# Antibody Fv designs against an Azospirillum ribbon-helix-helix protein

The target is a ribbon-helix-helix domain-containing protein from Azospirillum.

Target sequence: MICRNIRVNGRRTSLRMEQDIWDAVDDVARRRCLSVTELVSEIDNQRGNAGLTAELRVYVLGYYRKVIDRLDSYGMTRAAMIRSSEHAAEHTTLQ

Starting Fv, numbered sequentially along each chain: VH: DVQLQESGPGLVKPSQSLSLTCTVTGYSSSGRLVDNWIRQFPGNELEWMGYINIYGETGYNPSLKSRISITRDTSKNQFFLQLNPVTTEDTATYYCARLDIDSGALEYWGQGTLVTVSA VL: DIKMTQSPSLMSASPGEKVTMTCSASSSISDIYWYQQKPRSSPKPWIYLTSNLASGVPARFSGSGSGTSYSLTISSMEAEDAATYYCQQDKNGRLTFGAGTKLEIK

Backbone model:
């Protein structure tokens, strides 16, 4: 667990999360062309009663899953290639 | 920076084939790209036609699937649209556009080319 | 296929007014994309992933929404914002667009 002090919507906030989660937050912020402060503030504004760190974990996981889903949809993953091979074999068998 | 440009005949007769080329120039920093054809009808409605990925795999709008073929030539940095046969309802401005998988956005668009299908 | 319904089809705003336009999906989607198109020009990416401004888009623009209901907001209308705005979804790699909202300056 790593503690970082971040200004969230103008307030200094102390957050504790695993190193891998901080790495994901930093990576997603970079990919979105946001500072970590901007990203965390955006998630803070959108959360209901859930804790900020819990929402950040869900958010980064969802972000990566969406990228993987797009790769799948456009035939650019091993899973998509396996599905394509199964469809070709199924089509050939039915004929 | 990446630039896309459509080229091909502006006038096609009904029942014939529409063939367009998209030429891509410039540098892309990402290898996670999907190239698309999109058309805009005279009433300004946009219709996605299909994609081709870097491996040459395609996916098509089901409404066009029997008539559309998208291919590419990586040596010339080009990809192609073939729509056969065409009717006057295929009259539209045709765009090629490049999708960035990371953002999911159609980030780069060509200037568009008007294709009129008329006897 | 997921149908995208934009409302209104046409609207006007004076400089400085707040502008809000909406886009509804026929079933739940994860994110929406917005494009700005001016006459005789190709569409430009404007907002991606529901709320992320594309490069060069002024900070007066914002996007929001979830599920089936999404919006684009301009906090203070400027003359250069007059354009047609299209929303788009990409669920399952099948792209569908709204019919557009034409925004005019008064």
């Amino acid at each position: 667990m790593i503690c970082r002090n971040i200004r969230v919507n103008g307030r200094r906030t102390s957050l504790r999360m695993e190193q891998d989660i901080w790495d994901a937050v930093d990576d997603v912020a970079r990919r979105r062309c946001l500072s970590v402060t901007e990203l965390v503030s955006e998630i803070d504004n959108q959360r209901g009663n859930a804790g900020l760190t819990a929402e950040l974990r869900v958010y980064v996981l969802g972000y990566y899953r969406k990228v993987i889903d797009r790769l799948d949809s456009y035939g650019m993953t091993r899973a998509a290639m396996i599905r394509s091979s199964e469809h070709a074999a199924e089509h050939t068998t039915l004929q | 920076d990446v630039q896309l440009q459509e080229s091909g005949p502006g006038l096609v007769k009904p029942s014939q084939s529409l063939s367009l080329t998209c030429t891509v120039t410039g540098y892309s920093s990402s290898g996670r790209l999907v190239d698309n054809w999109i058309r805009q009808f005279p009433g300004n409605e946009l219709e996605w036609m299909g994609y081709i990925n870097i491996y040459g795999e395609t996916g098509y709008n089901p409404s066009l699937k029997s008539r559309i073929s998208i291919t590419r030539d990586t040596s010339k940095n080009q990809f192609f649209l073939q729509l056969n046969p065409v009717t006057t309802e295929d009259t539209a401005t045709y765009y090629c556009a490049r999708l960035d998988i990371d953002s999911g956005a159609l980030e780069y668009w060509g200037q568009g080319t008007l294709v009129t299908v008329s006897a | 296929d997921i149908k995208m319904t934009q409302s209104p089809s046409l609207m006007s705003a004076s400089p400085g007014e707040k502008v809000t336009m909406t886009c509804s999906a026929s079933s739940s989607i994860s994110d929406i994309y917005w494009y700005q198109q001016k006459p005789r020009s190709s569409p430009k990416p404007w907002i991606y992933l529901t709320s992320n401004l594309a490069s060069g888009v002024p900070a007066r623009f914002s996007g929001s929404g979830s599920g089936t209901s999404y919006s684009l907001t301009i906090s203070s209308m400027e003359a250069e914002d007059a354009a047609t705005y299209y929303c788009q979804q990409d669920k399952n790699g099948r792209l569908t667009f709204g019919a557009g909202t034409k925004l005019e300056i008064k």

All structures, and all gains, losses and ties in binding, are computed estimates rather than measurements.

## CDR-H2 and neighbouring loops

The first design is heavy Tyr51Lys/Asp102Gln. Tyr51, in CDR-H2, lies against target Tyr74 and hydrogen-bonds to the target Ser73 backbone, while Asp102, in CDR-H3, forms a salt bridge with target Arg31. This binder is predicted to bind far less tightly than the starting design. No reliable pose emerges, and losing either the ring or the charge could be responsible.

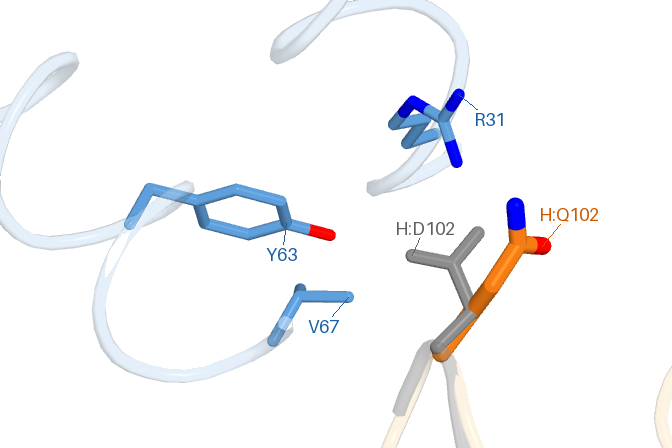
Heavy Asp102Gln overlaid on the earlier pose near target Arg31, Tyr63 and Val67, with the old side chain gray, the new one orange and target residues blue. Here and below, any dashes link polar atoms that lie close in one sampled model; the discussion ignores those that don't recur across predictions.

Heavy Tyr55Pro with light Ser30Leu replaces a ring resting on target Met76 and Met81 and a serine grazing target Lys66. In a word, the prediction is worse. Pro55 has no lasting contact, Leu30 meets target Asp69, and light Ser51 gains a hydrogen bond to target Gln46. Proline may strain CDR-H2, or leucine may suit its charged neighbour poorly.

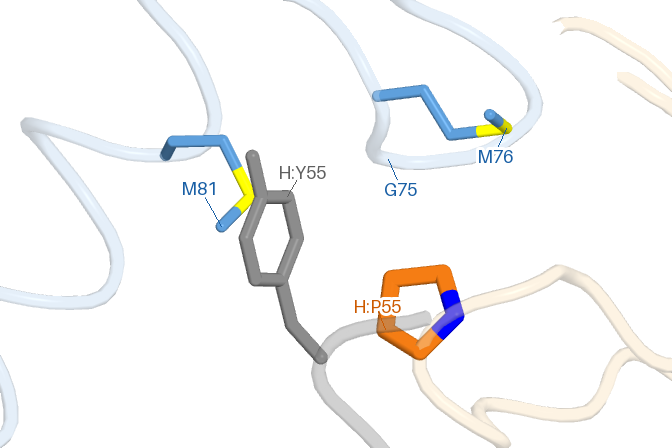
Heavy Tyr55Pro with target Gly75, Met76 and Met81.

Heavy Tyr51Glu changes only the tyrosine that contacts target Ser73 and Tyr74. Computed affinity moves sharply downward. The complex has no dependable pose, probably because a carboxylate can neither replace the ring's packing nor donate a hydrogen bond.

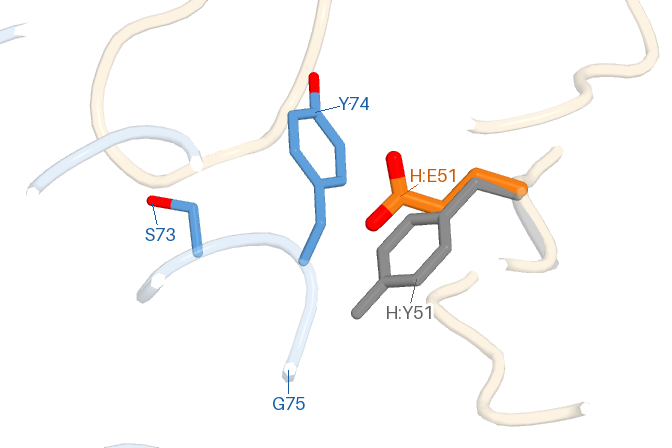
Heavy Tyr51Glu overlaid on the earlier pose beside target Ser73, Tyr74 and Gly75.

## Contacts with target Arg31 and Arg32

Heavy Asp102Leu with light Asn52Ile removes the salt bridge to target Arg31 and a CDR-L2 hydrogen bond to target Arg32. The modelled complex seems about as tightly bound as the starting design. Leu102 keeps the backbone hydrogen bond to target Arg70 and reaches target Val67, while Ile52 rests against target Arg32. Nonpolar packing may offset the lost polar contacts.

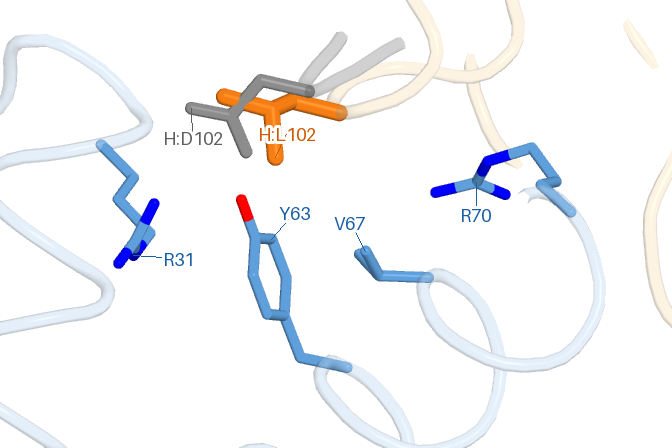
Heavy Asp102Leu with target Arg31, Tyr63, Val67 and Arg70.

Light Asn52Val alters the asparagine bonded to target Arg32 on its own. One would expect this variant to bind about as tightly as the best design so far. Valine still touches the arginine, and heavy Asp102 adds a backbone hydrogen bond to target Tyr63. The asparagine's hydrogen bond appears dispensable.

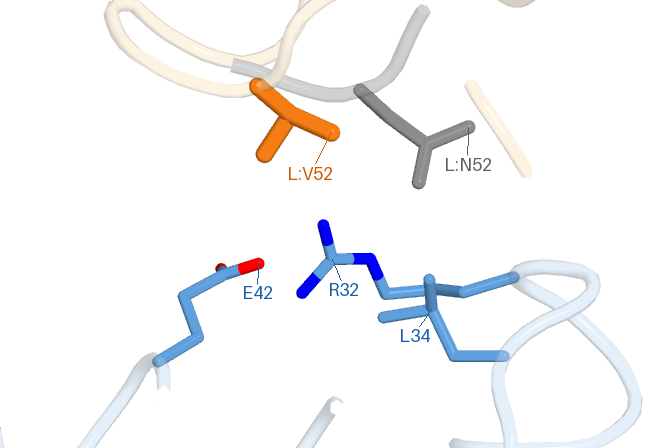
Light Asn52Val with target Arg32, Leu34 and Glu42.

## The surface from target Ser73 to Met76

The next design is heavy Asn53Ser/Leu99Trp. Asn53 hydrogen-bonds to the backbone of target Tyr74 and Gly75 and touches target Met76, while Leu99 sits against target Tyr74. This binder is predicted to bind much less tightly. Its pose is uncertain: serine may be too short to reach the backbone, or tryptophan too large to fit.

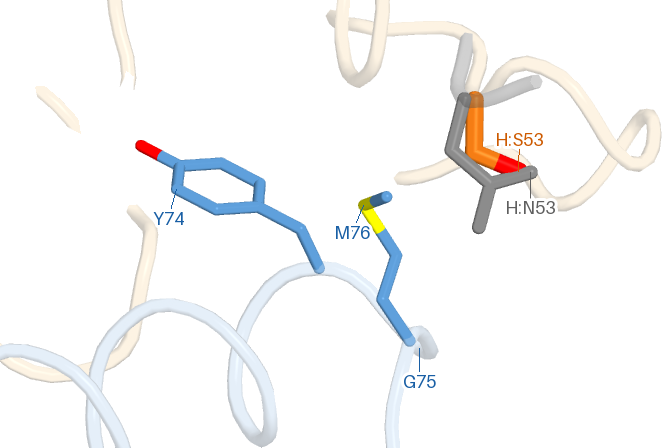
Heavy Asn53Ser overlaid on the earlier pose near target Tyr74, Gly75 and Met76.

Heavy Tyr55Asp/Glu57Asn replaces the ring on target Met76 and Met81 and a glutamate that skims target Gly75. The predicted effect is essentially neutral. Asp55 makes no stable contact and heavy Ile54 leaves target Met76, but Asn57 hydrogen-bonds to the target Gly75 backbone. Either that bond compensates or the lost packing matters little.

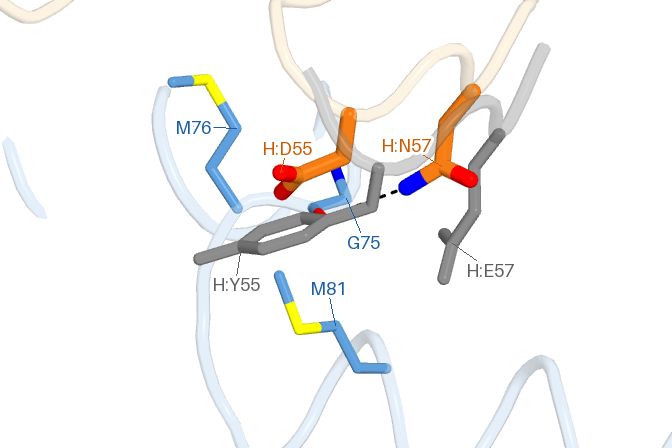
Heavy Tyr55Asp/Glu57Asn with target Gly75, Met76 and Met81.

Heavy Val34Ala with light Leu95Phe changes two neighbours of target Tyr74, the CDR-H1 valine firmly in contact and the CDR-L3 leucine only marginally. Computed affinity moves downward. Both new residues touch the tyrosine, and heavy Arg32 moves away from the like-charged target Arg31. These contacts do not explain the loss, although alanine could leave a gap or phenylalanine could crowd the site.

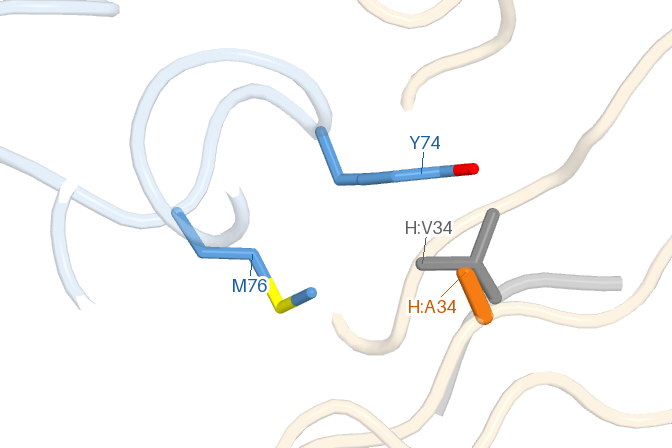
Heavy Val34Ala with target Tyr74 and Met76.

Light Gly93Ala adds a methyl group where CDR-L3 only brushes target Ser73 and Tyr74. The modelled complex seems more tightly bound, and this becomes the best design so far. Ala93 nestles against both residues, probably filling a small space and perhaps stiffening the loop.

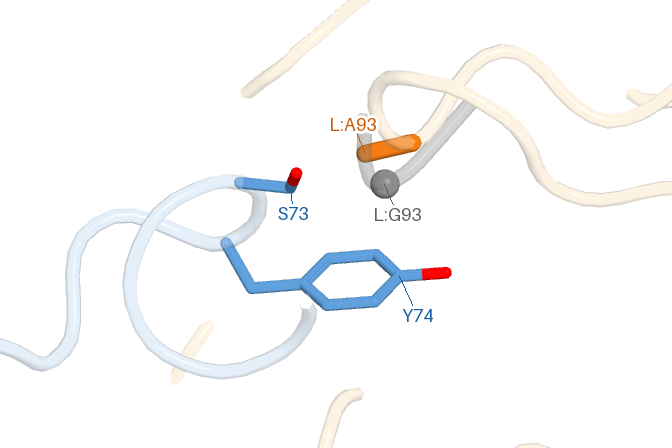
Light Gly93Ala with target Ser73 and Tyr74.

Building on light Ala93, the next design combines heavy Ile101Met with light Asn52Asp. Ile101 contacts target Arg70, Leu71, Tyr74 and Met76, and Asn52 touches target Arg32. One would expect about the same binding as for the best design so far, so neither mutation is kept. Met101 loses target Met76. Asp52 forms a salt bridge with target Arg32 and a hydrogen bond to target Tyr59, but lies near the like-charged target Glu42. Light Tyr33 also bonds to target Arg70. The gains and losses plausibly cancel.

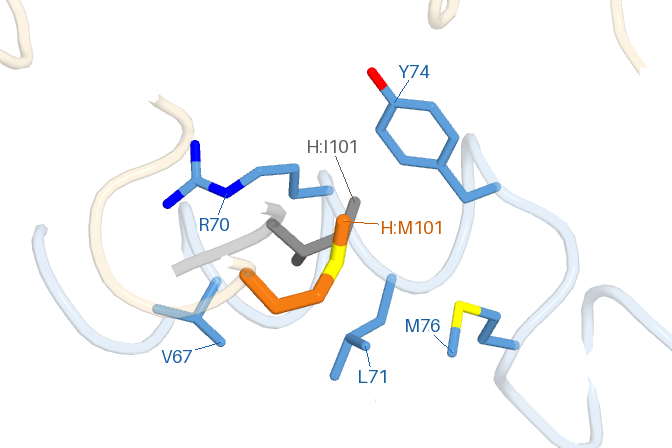
Heavy Ile101Met with target Val67, Arg70, Leu71, Tyr74 and Met76.

Heavy Val34Ser with light Asn92Ser replaces the valine against target Tyr74 and an asparagine in faint contact with target Ser73. This binder is predicted to bind far less tightly. No trustworthy pose results. A hydroxyl may be a poor substitute for valine's nonpolar surface, although the light-chain mutation could contribute.

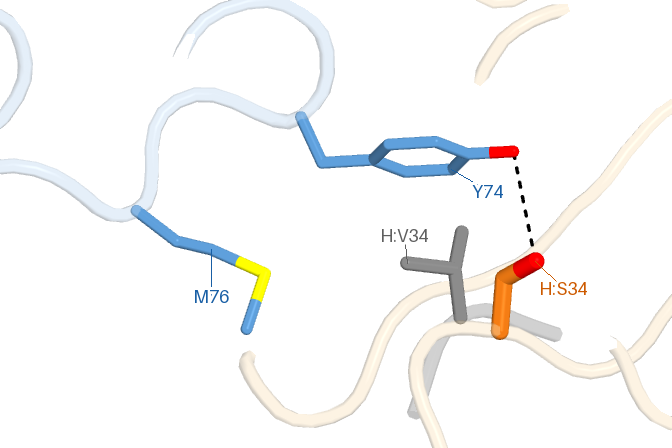
Heavy Val34Ser with target Tyr74 and Met76.

## CDR-H3, CDR-L2 and nearby positions

Heavy Ile54Gln/Asp100Arg changes an isoleucine on target Met76 and a CDR-H3 aspartate with no persistent target contact. The prediction is better, and both mutations join the best design so far. Gln54 only grazes target Met76, while Arg100 hydrogen-bonds to the target Arg31 backbone. Heavy Arg32 leaves its like-charge contact with target Arg31 and settles on target Met76, and heavy Asp102 adds contacts with target Arg31 and Tyr63. The new bond and the relieved repulsion may both help, but neither mutation is tested alone.

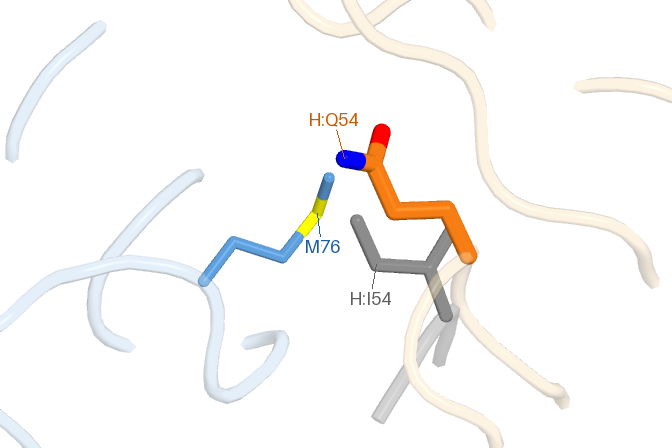
Heavy Ile54Gln with target Met76.

Heavy Asp102Leu now comes alone. Here the aspartate packs and pairs with target Arg31 and makes backbone hydrogen bonds to target Tyr63 and Arg70. Computed affinity moves steeply downward. Leucine again reaches target Val67 and keeps the bond to target Arg70, but the other contacts disappear, as does heavy Arg100's hydrogen bond. The earlier design carrying Leu102 had no such bond to lose and also carried light Ile52. The aspartate may matter more once Arg100 adds positive charge near target Arg31.

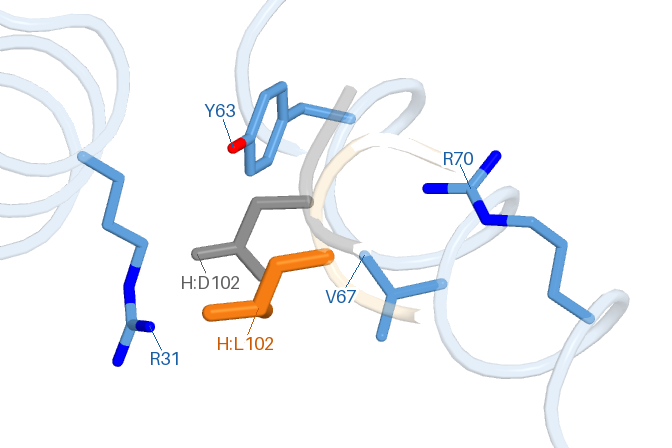
Heavy Asp102Leu with target Arg31, Tyr63, Val67 and Arg70.

Light Tyr48Ile/Asn52Ala changes a framework tyrosine that skims target Arg32 and an asparagine now only loosely touching target Arg32 and Glu42. The modelled complex seems more tightly bound, and the pair is carried forward. Ile48 has no lasting target contact and Ala52 remains marginal, but light Leu49 now leans on target Arg32. Heavy Asp102 loses its backbone bond to target Arg70. The smaller side chains may together let CDR-L2 sit more closely.

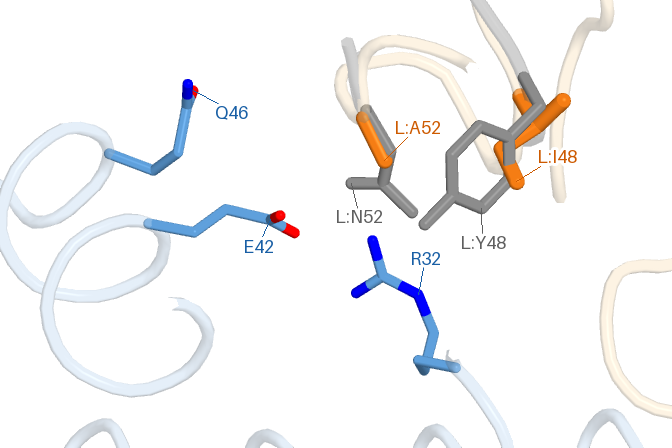
Light Tyr48Ile/Asn52Ala with target Arg32, Glu42 and Gln46.

Light Ser51Gly removes a side chain in slight contact with target Gln46. One would expect binding about as tight as in the best design so far, which keeps its serine. Gly51 makes a backbone hydrogen bond to that glutamine, perhaps offset by added loop flexibility.

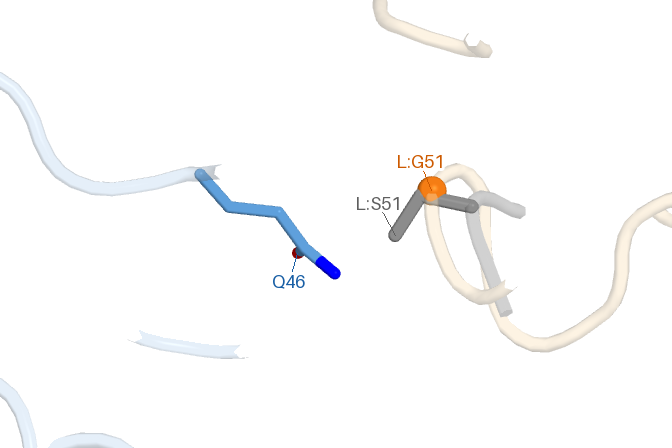
Light Ser51Gly with target Gln46.

## Around target Arg70 and Tyr74

Heavy Val34Trp/Gly104Glu enlarges the valine against target Tyr74 and a CDR-H3 glycine at the fringe of target Arg70. This binder is predicted to bind much less tightly. It has no well-defined pose. Tryptophan may overfill the space beside the tyrosine, or the loop may need its glycine.

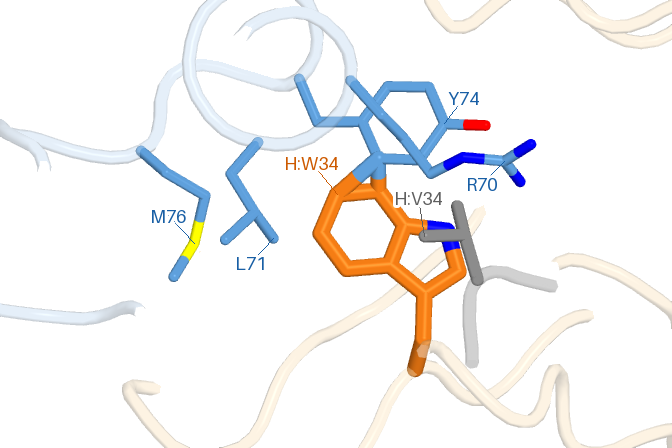
Heavy Val34Trp with target Arg70, Leu71, Tyr74 and Met76.

Heavy Tyr51Ile/Ser103Phe replaces the tyrosine contacting target Ser73 and Tyr74 and a serine that brushes target Arg70. In short, the prediction is much worse. Ile51 still touches target Tyr74 but cannot bond to target Ser73. Phe103 lies on target Arg31 and Arg32, apparently displacing packing by heavy Asp102 and light Leu49, and heavy Ile101 loses its backbone bond to target Arg70. New bonds from light Asp90 to target Arg70 and Tyr74 do not compensate. Either mutation may be at fault, though every design lacking Tyr51 fares poorly.

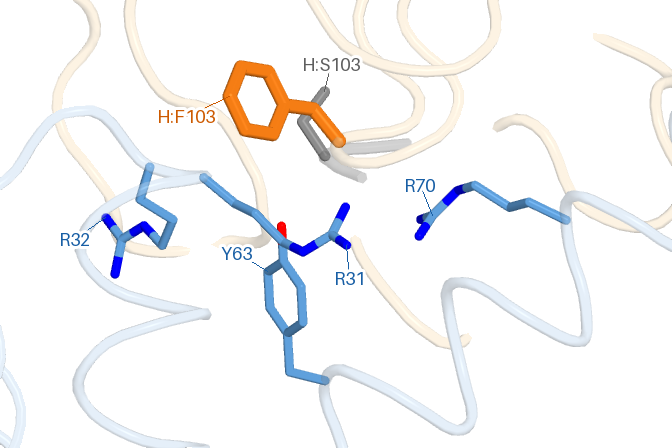
Heavy Ser103Phe with target Arg31, Arg32, Tyr63 and Arg70.

## What the target favors

The best design overall carries heavy Ile54Gln/Asp100Arg and light Tyr48Ile/Asn52Ala/Gly93Ala. It is predicted to bind far more tightly than the starting design, with a confidently modelled interface.

Final sequence: VH: DVQLQESGPGLVKPSQSLSLTCTVTGYSSSGRLVDNWIRQFPGNELEWMGYINQYGETGYNPSLKSRISITRDTSKNQFFLQLNPVTTEDTATYYCARLRIDSGALEYWGQGTLVTVSA VL: DIKMTQSPSLMSASPGEKVTMTCSASSSISDIYWYQQKPRSSPKPWIILTSALASGVPARFSGSGSGTSYSLTISSMEAEDAATYYCQQDKNARLTFGAGTKLEIK

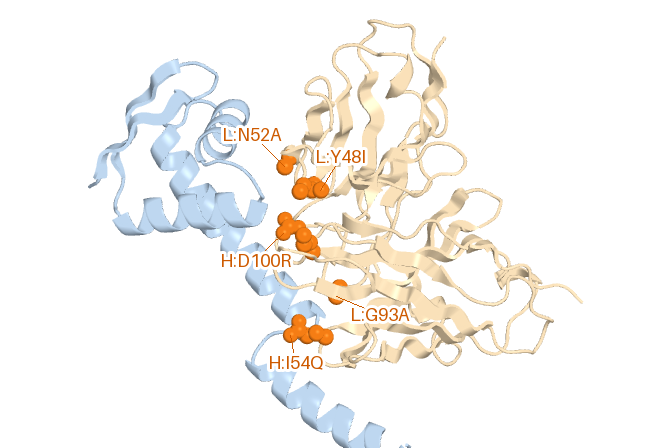
The final complex, with the target pale blue, the binder pale orange and side chains that differ from the start as orange spheres.

The predictions favor a close, largely nonpolar fit around target Tyr74, supplied by heavy Val34, Tyr51, Leu99 and Ile101 and a small methyl group at light Ala93. Heavy Ile101 also spans target Arg70, Leu71 and Met76, and heavy Arg32 and Gln54 add packing on the methionine. The backbone of target Ser73 and Tyr74 suits hydrogen-bonding side chains, here heavy Tyr51 and Asn53.

At target Arg31, the predictions favor an acid at heavy 102 alongside heavy Arg100, which bonds to the target backbone. Light Asp31 pairs with target Lys66 and light Tyr33 bonds to target Arg70, though neither is varied. Near target Arg32, compact residues at light 48 and 52, with light Leu49 providing the packing, are preferred, and a design adding a salt bridge there shows no net gain.

The changes to avoid are replacing heavy Tyr51 and exchanging heavy Asp102 for a nonpolar residue once Arg100 is present. Designs that shrink or enlarge heavy Val34, alter heavy Asn53 and Leu99, put proline at heavy 55, or add bulk at heavy 103 or 104 are also predicted to bind more weakly, although that evidence comes only from paired mutations.